# Reading the Interface Between a Nanobody and TusB

## The two chains and the site

Target sequence: MLHILNKPPHSDAAVQMLNALSNGDSVVLIEDGVQAALYPEWQGWATSAASIFMLAEDAISRGIHSIAITHGLPLIEMDGFVALTEQHEQIISWY

Starting design: DVQLQASGGGSVQAGGSLRLSCVASQNNLNIFLFGWYRQVPGSQRERVALILRDYIRYAGSVEGRFTISRDNAKNSIYLQMNNLKPEDSAVYYCRANPRFQYWGQGTQVTVSS

Co-folded model of the target and the binder:
């Protein structure tokens, strides 16, 4: 399953998403979800169940791209995001 | 979910055209993902077309024949279906920013030989 999260890491939406992850899932953090780069202790970064990415253009527009690079956090471009929508049978958005 | 109402289905001869419409009931939503889907009874629902922000993708079976478009002023998305084939007969659904596995009412498209 592909998960898309647009809320900060401590939001109810982020908590609910983490509880729904299964092995082989992918996560794309968009909009305010890229704030996870400011929280290295976020439980999502420790998960082995799913691949978690931040949308690079949103990280740039919100001023956190350099922080993500410095901490070695995964970034994804829009063409990679589109590819994930094709690799998963189901997509779910968390608000 | 953003609630959407799909319409514009009908019966048409093979080679014909139809235009499906999908209107969101809410006007101030940040919608980043639209999809058109179709289902034949007894089969799984398949994705026909996708808009992800400015990126558009089509299923291979409809590429070159179907066109998805968006009209932000009318809070609507469209599916222009040209050169229709009997295999395109299905119930068509639209979704925006999917949150749960709820599928609303679809619109029936029937293409006769």
């Amino acid at each position: 399953m592909l998960h898309i999260l647009n809320k900060p890491p401590h939001s109810d939406a982020a908590v609910q998403m983490l509880n729904a992850l299964s092995n082989g899932d992918s996560v794309v953090l968009i909009e305010d979800g890229v704030q996870a780069a400011l929280y290295p202790e976020w439980q999502g970064w420790a998960t082995s169940a799913a691949s978690i990415f931040m949308l690079a253009e949103d990280a740039i527009s919100r001023g956190i791209h350099s922080i993500a690079i410095t901490h070695g956090l995964p970034l994804i471009e829009m063409d990679g995001f589109v590819a994930l929508t094709e690799q998963h049978e189901q997509i779910i958005s968390w608000y | 979910d953003v609630q959407l109402q799909a319409s514009g289905g009908g019966s048409v001869q093979a080679g014909g055209s139809l235009r499906l419409s999908c209107v969101a009931s809410q006007n101030n939503l940040n919608i980043f993902l639209f999809g058109w889907y179709r289902q034949v009874p007894g089969s799984q629902r398949e994705r026909v077309a996708l808009i992800l922000r400015d990126y558009i993708r089509y299923a291979g079976s409809v590429e070159g024949r179907f066109t998805i478009s968006r009209d932000n002023a009318k809070n609507s998305i469209y599916l222009q279906m040209n050169n229709l084939k009997p295999e395109d007969s299905a119930v068509y659904y639209c979704r925006a920013n999917p949150r749960f596995q709820y599928w609303g009412q679809g619109t029936q498209v029937t293409v006769s030989s």

What is being bound, and where? The target is the sulfurtransferase complex subunit TusB from Halomonadaceae, possibly one domain of it; TusB belongs to a sulfur relay that helps modify transfer RNA. The binder is a nanobody, its residues counted straight along the chain rather than by an antibody scheme. Structures and outcomes alike are computed, from predicted complexes judged at the binding interface, and nothing here is measured.

The site mixes two characters. Greasy residues, among them the target's Ile4, Met78, Phe81, Val82 and Ile91, lie close to acidic ones: Glu31, Glu57, Asp58, Asp79 and Glu86. In the starting design, the binder's Phe32 in CDR1 covers Ile4 and Ile30, Arg53 in CDR2 forms salt bridges with Glu57 and Asp58, and CDR3 runs beside the strand that holds Ile91 and Ser93. This design is the first reference.

## CDR2 against the target's helices

What does a larger ring do in CDR2? This design puts tryptophan in place of Tyr55, which rests on the target's Met78 and Val82, and methionine in place of Gln101, a CDR3 residue with only slight contact at Gln90 and Ile91.

Predicted affinity falls sharply, and the reference stays. Trp55 keeps both neighbors and adds Asp79, while Met101 finds no lasting partner. The contacts don't explain so large a drop; tryptophan's extra bulk is one possible cause.

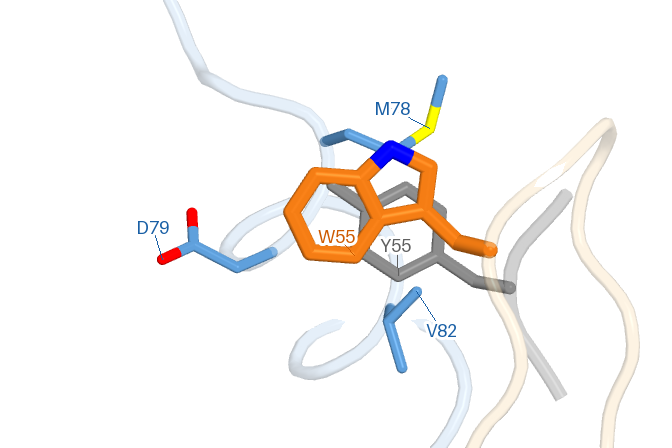
Tryptophan in place of Tyr55, near the target's Met78, Asp79 and Val82, with the old side chain gray, the new one orange and the target's residues blue. Only one of the repeated predictions is pictured each time, with dashes for its possible hydrogen bonds; the text goes by what most predictions agree on, which may be fewer bonds.

Can CDR2 do without its charge? Here tyrosine replaces Arg53, which bridges to the target's Glu57 and Asp58. Leucine replaces Tyr55, and histidine replaces Asn97, a CDR3 residue lightly touching Ser93 and Tyr95.

The modelled interaction becomes far weaker, so the reference is kept. The prediction no longer settles on a trustworthy placement, leaving no new contacts to read. Losing a positive charge opposite two acids probably contributes, though three mutations arrive together.

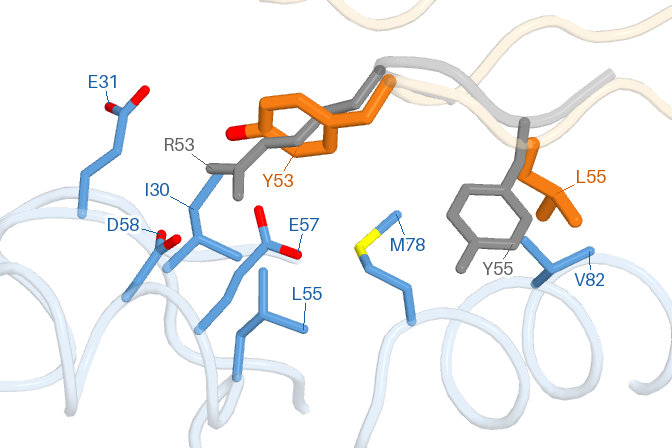
Tyrosine in place of Arg53 and leucine in place of Tyr55, laid onto the earlier design's pose, near the target's Glu31, Glu57, Asp58 and Met78.

## CDR3 and its neighbor Arg57

Does the proline in CDR3 matter? Asparagine takes the place of Pro98, which lies against the target's Ile91 and hydrogen-bonds to Ser93 through its backbone.

Predicted affinity falls, and the mutation is not carried forward. Asn98 keeps a backbone hydrogen bond to Ser93 but loses Ile91. The binder also shifts: Tyr37 gains a hydrogen bond to Glu86, while Phe32 leaves Ile30. A polar side chain probably suits the greasy Ile91 less well than proline does.

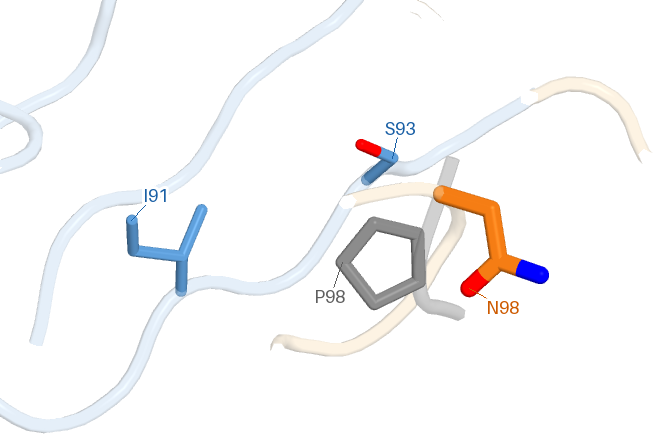
Asparagine in place of Pro98, near the target's Ile91 and Ser93.

What if one positive residue replaces another while CDR3 gains a greasy one? Lysine stands in place of Arg57, which touches Val82 and forms a salt bridge with the target's Glu86. Isoleucine stands in place of Asn97, still only grazing Ser93 and Tyr95.

The modelled interaction gets weaker, and the reference remains. Lys57 pairs with Asp79 instead, and Ile97 now covers Ile91. Elsewhere, Arg47 loses its hydrogen bond to the backbone of Thr85. The contacts don't show which mutation, if either, is to blame.

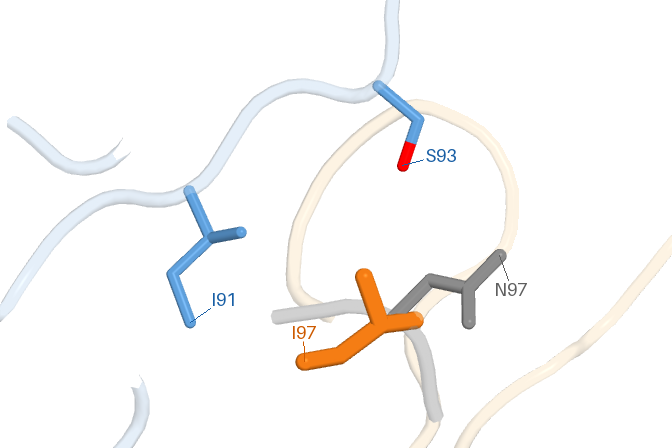
Isoleucine in place of Asn97, with the old binder laid onto the new pose, near the target's Ile91 and Ser93.

How does the site respond to fewer charges? Methionine replaces Arg57, with its contacts to Val82 and Glu86. Leucine replaces Arg99, which lightly touches Ile92, Ser93 and Tyr95, and histidine replaces Gln101, close to Gln90 and Ile91.

Predicted affinity drops a long way, so this design is set aside. No dependable pose emerges. Two arginines disappear at once, and the loss of positive charge near an acidic surface is a reasonable suspect, but the three changes can't be separated.

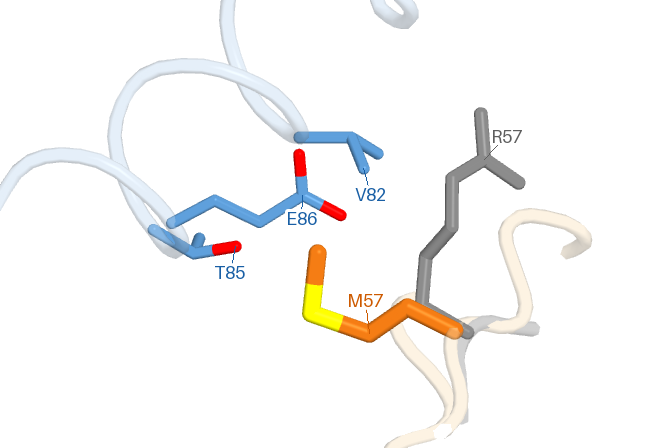
Methionine in place of Arg57, laid onto the earlier design's pose, near the target's Val82, Thr85 and Glu86.

## CDR1 and the residues around it

Would a bigger aromatic ring suit CDR1? Tryptophan goes in place of Phe32, which covers the target's Ile4 and Ile30.

The modelled interaction gets stronger, and this design becomes the reference. Trp32 reaches Ile4, Phe81, Thr85 and Ile91 and hydrogen-bonds to Ser93. The binder shifts with it: Tyr37 now hydrogen-bonds to Glu86, and Arg57 pairs with Asp79. The larger ring likely helps by covering more nonpolar surface.

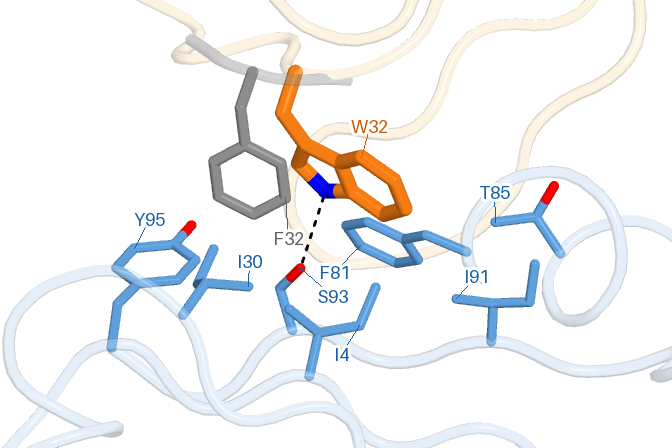
Tryptophan in place of Phe32, near the target's Ile4, Phe81, Thr85, Ile91 and Ser93.

With the binder resettled, how does lysine do in place of Arg57? The arginine now forms a salt bridge with the target's Asp79.

Predicted affinity rises, and lysine joins the reference. Lys57 makes the same salt bridge, so the listed contacts give no reason for the gain. They do show that either positive side chain can serve Asp79.

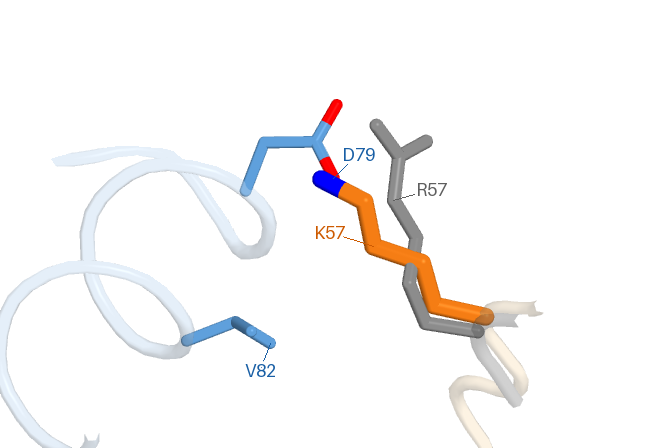
Lysine in place of Arg57, near the target's Asp79 and Val82.

Can three contact residues change character together? Asparagine replaces Leu33, which rests on the target's Thr85. Phenylalanine replaces Arg53, the partner of Glu57 and Asp58. Asparagine also replaces Arg95, which hydrogen-bonds to the backbone of Thr85.

The modelled interaction is much weaker, and the reference stands. The binder adopts a different pose, with Asn33 against the target's Phe53, Phe53 of the binder against Gln87 and His88, and Asn95 without a steady partner. Losing two arginines probably loosens the original placement.

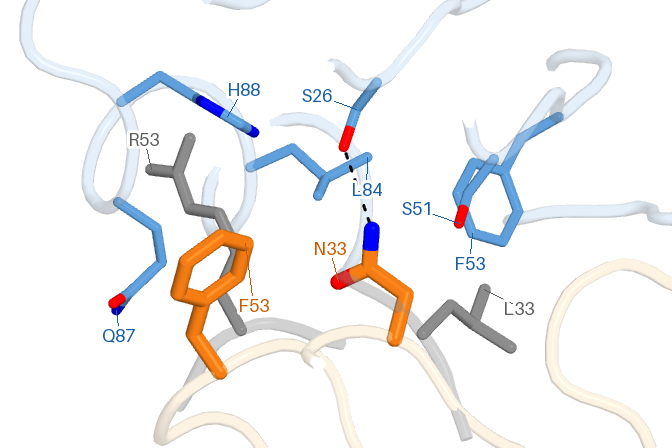
Phenylalanine in place of Arg53 and asparagine in place of Leu33, with the old binder laid onto the new pose, near the target's Phe53, Gln87 and His88.

What if the side chains around Asp79 become shorter or greasier? Isoleucine replaces Leu33, which sits on Thr85. Isoleucine also replaces Tyr55, which covers Met78 and Val82 and hydrogen-bonds to the target's Asp79, and serine replaces Lys57, that same residue's salt-bridge partner.

Predicted affinity falls steeply, and nothing is carried forward. The computed pose can't be trusted, so new contacts go unread. Asp79 stands to lose both its polar partners, a likely part of the trouble.

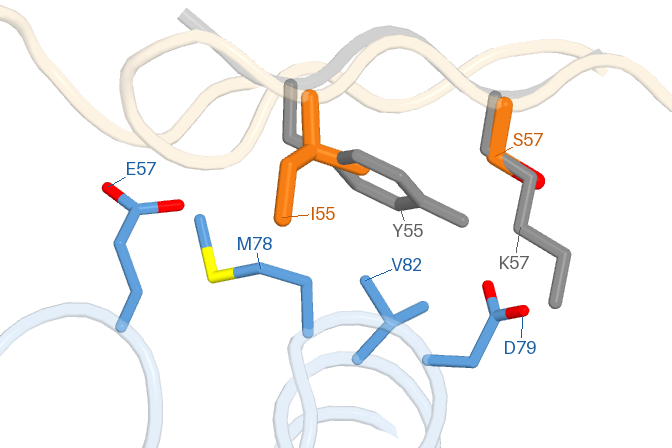
Isoleucine in place of Tyr55 and serine in place of Lys57, laid onto the earlier design's pose, near the target's Met78, Asp79 and Val82.

## CDR3 and CDR1 side by side

How does CDR3 respond to three changes in a row? Isoleucine replaces Asn97, which barely meets the target's Ile91. Alanine replaces Pro98, whose backbone hydrogen-bonds to Ser93, and tyrosine replaces Phe100, which lies on Ile92.

The modelled interaction strengthens, and all three mutations enter the reference. Ile97 now covers Thr85 and Ile91, while Ala98 and Tyr100 keep their predecessors' contacts. Arg53 also gains a salt bridge with Glu31. Ile97's added nonpolar contact is a plausible source of the gain, but the trio isn't separated.

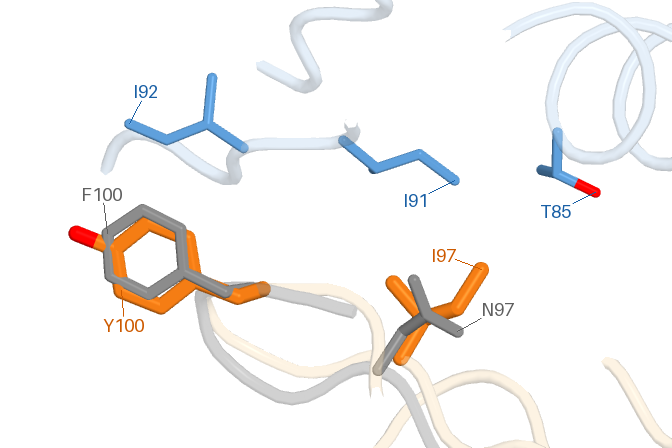
Tyrosine in place of Phe100 and isoleucine in place of Asn97, near the target's Thr85, Ile91 and Ile92.

Is an aromatic ring needed at position 32? Leucine replaces Trp32, which covers the target's Ile4, Phe81 and Thr85 and hydrogen-bonds to Ser93. A second leucine replaces Asn28, also in CDR1, which has no steady contact.

Predicted affinity rises again, and both leucines are kept. Leu32 touches Ile4, Ile30 and Phe81, giving up the hydrogen bond; Leu28 still touches nothing. A compact greasy side chain may fit this nonpolar pocket well, though the two changes were made together.

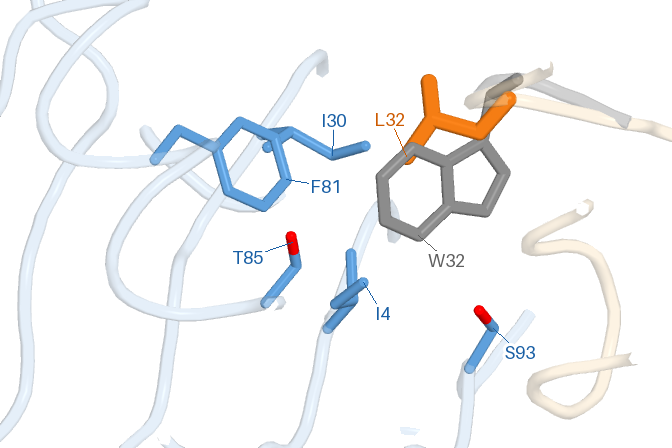
Leucine in place of Trp32, near the target's Ile4, Ile30, Phe81, Thr85 and Ser93.

Could another ring help near the end of the target? Phenylalanine replaces Arg99 in CDR3, which pairs backbone to backbone with Ser93 and lies on Tyr95. Methionine replaces Leu29 in CDR1, which touches nothing steadily.

The modelled interaction gets weaker, and the reference is unchanged. Phe99 keeps the backbone pairing and the contact with Tyr95, even adding Ser93, while Met29 remains without contact. These contacts leave the loss unexplained.

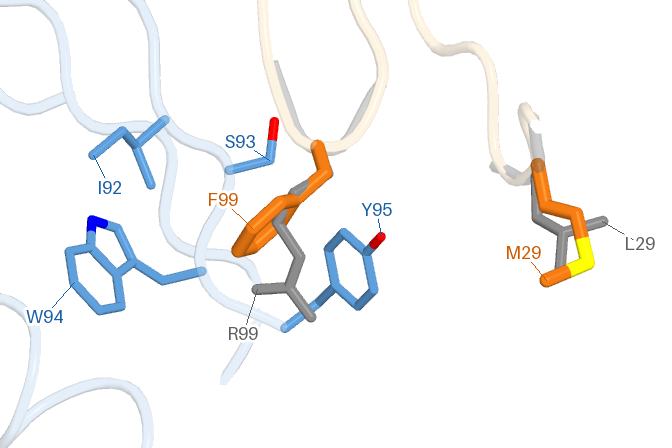
Phenylalanine in place of Arg99 and methionine in place of Leu29, near the target's Ile92, Ser93, Trp94 and Tyr95.

## Positions 97 and 32 on the greasy surface

Does the shape of a greasy side chain matter at position 97? Leucine replaces Ile97, which covers the target's Thr85 and Ile91.

Predicted affinity falls, and isoleucine stays. Leu97 still meets Ile91 but no longer Thr85. The two side chains have the same atoms, branched differently, so shape is the likely difference.

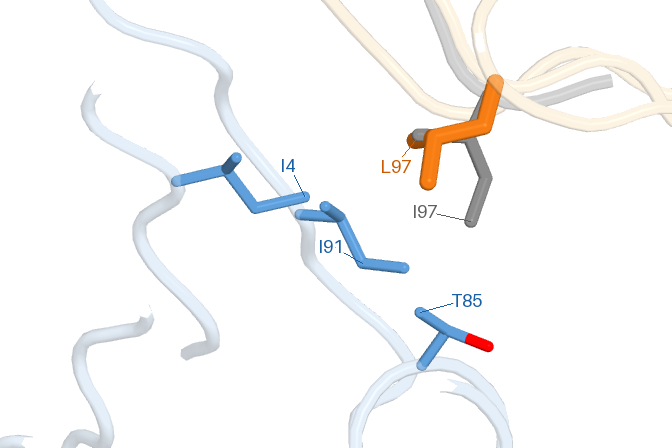
Leucine in place of Ile97, near the target's Ile4, Thr85 and Ile91.

What about a polar ring there? Histidine takes the place of the same Ile97, with the same partners, Thr85 and Ile91.

The modelled interaction weakens, so the reference holds. His97 touches Ile91 and Ile92 and hydrogen-bonds to Ser93, yet Thr85 is lost, as is the salt bridge between Arg53 and Glu31. A polar ring is probably a poorer match for this largely nonpolar spot.

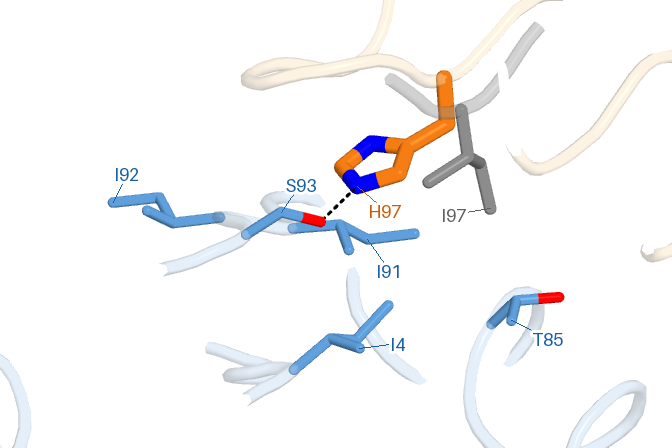
Histidine in place of Ile97, near the target's Thr85, Ile91, Ile92 and Ser93.

How much side chain do CDR1 and CDR2 need? Alanine replaces Leu32, which covers Ile4, Ile30 and Phe81. Phenylalanine replaces Tyr55, which covers Met78 and Val82 and hydrogen-bonds to the target's Asp79.

Predicted affinity declines, and neither mutation is kept. Ala32 reaches no target residue steadily. Phe55 still covers Met78 and Val82 but can't make the hydrogen bond. Each change removes something useful, and their shares are unknown.

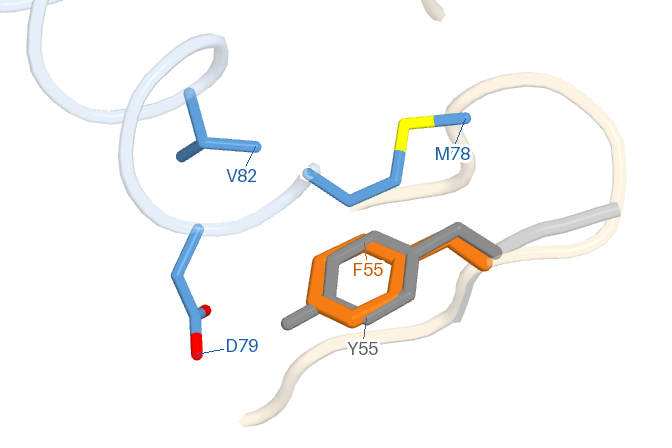
Phenylalanine in place of Tyr55, near the target's Met78, Asp79 and Val82.

Can position 97 go without a side chain? Glycine replaces Ile97, removing the group that covers the target's Thr85 and Ile91.

The modelled interaction becomes far weaker, and the reference is retained. The prediction finds no reliable pose. Glycine offers no greasy surface and makes the loop more flexible, either of which could contribute.

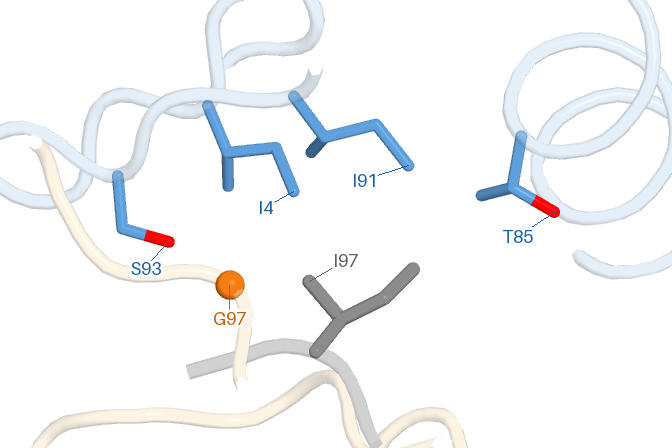
Glycine in place of Ile97, near the target's Ile4, Thr85, Ile91 and Ser93.

Can three greasy residues be exchanged for close relatives? Isoleucine replaces Leu32, on Ile4, Ile30 and Phe81. Valine replaces Leu52 in CDR2, on Met78 and Phe81, and leucine replaces Ile97, on Thr85 and Ile91.

Predicted affinity falls, and the trio is left out. Ile32 and Leu97 keep their predecessors' partners, but Val52 loses the target's Phe81 and Ala98 loses its backbone hydrogen bond to Ser93. Valine's shorter side chain may explain part of this.

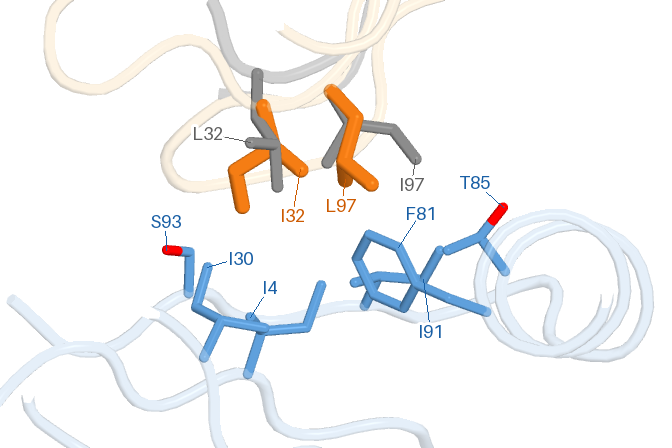
Isoleucine in place of Leu32 and leucine in place of Ile97, near the target's Ile4, Ile30, Phe81, Thr85 and Ile91.

## CDR2 and the acidic residues

What if a charge enters CDR1 as CDR2 loses its tyrosine? Arginine replaces Leu33, which now only grazes Thr85. Methionine replaces Tyr55, with its cover over Met78 and Val82 and its hydrogen bond to the target's Asp79.

The modelled interaction is much weaker, and the reference is kept. No pose can be relied on. Methionine can't replace tyrosine's hydrogen bond, which may matter, but the new arginine could be equally responsible.

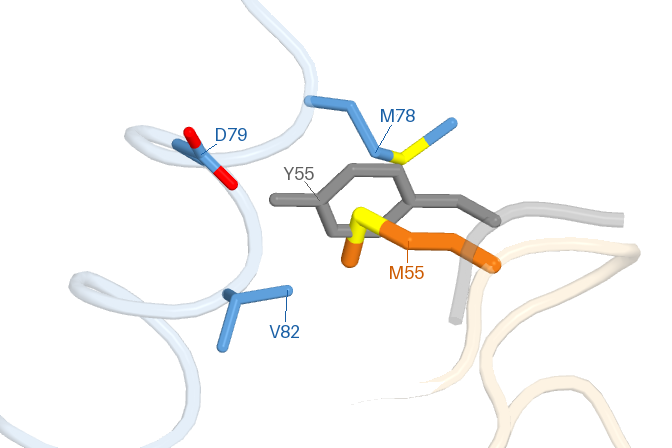
Methionine in place of Tyr55, near the target's Met78, Asp79 and Val82.

Could Arg53 give way to a greasy ring on its own? Phenylalanine replaces it, and the arginine's salt bridges reach the target's Glu31, Glu57 and Asp58.

Predicted affinity falls, and arginine remains. Phe53 covers Ile30, Met78 and Phe81, but Leu32 loses Phe81 and Tyr55 loses Val82. The new greasy contact probably doesn't repay the loss of charge pairing with three acids.

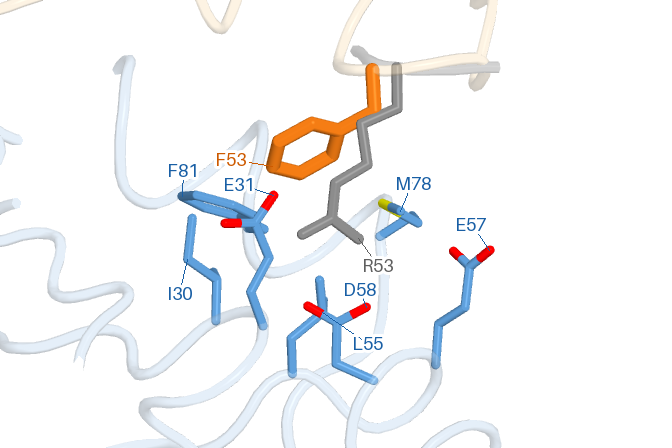
Phenylalanine in place of Arg53, near the target's Ile30, Glu31, Glu57, Asp58, Met78 and Phe81.

## The whole interface

Which design ranks highest overall? It is the reference that brought in Leu28 and Leu32, which also carries Lys57, Ile97, Ala98 and Tyr100. Its predicted affinity is far above the starting design's, and its modelled interface is confident.

Final design: DVQLQASGGGSVQAGGSLRLSCVASQNLLNILLFGWYRQVPGSQRERVALILRDYIKYAGSVEGRFTISRDNAKNSIYLQMNNLKPEDSAVYYCRAIARYQYWGQGTQVTVSS

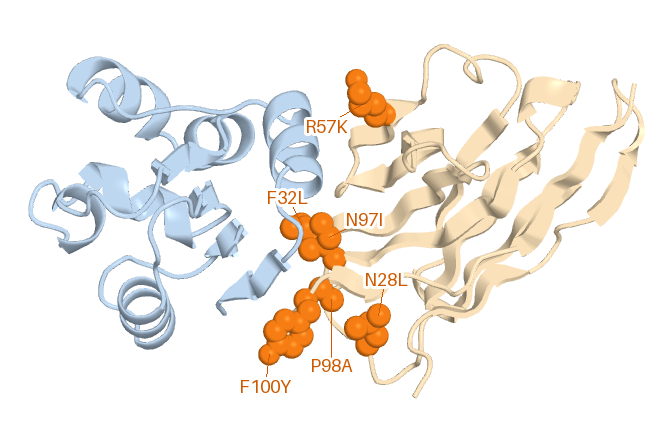
The whole final complex, target pale blue and binder pale orange, with the side chains that differ from the start as orange spheres.

## What this target wants from a binder

What do the predictions favor? At position 97 they favor isoleucine, lying on the target's Thr85 and Ile91: leucine and histidine each do worse alone, and glycine much worse. At position 32 they favor a greasy side chain large enough to reach Ile4 and Phe81. Tryptophan improves on phenylalanine, and leucine arrives with a further gain, though alongside another mutation.

Where does charge belong? Arginine at 53 suits Glu31, Glu57 and Asp58, and phenylalanine alone is weaker there. A positive residue at 57 suits Asp79, with lysine preferred once the binder has shifted. Tyrosine at 55 combines greasy cover with a hydrogen bond to Asp79; every design that replaces it does worse, but always with other changes present.

What is best avoided? The predictions disfavor asparagine at 98, where small alanine is tolerated within a successful trio, and they advise caution about removing Arg99, whose role the contacts don't explain. Nor is a longer list of contacts enough: several weaker designs gain new neighbors while losing a charge pair or a well-fitted greasy contact.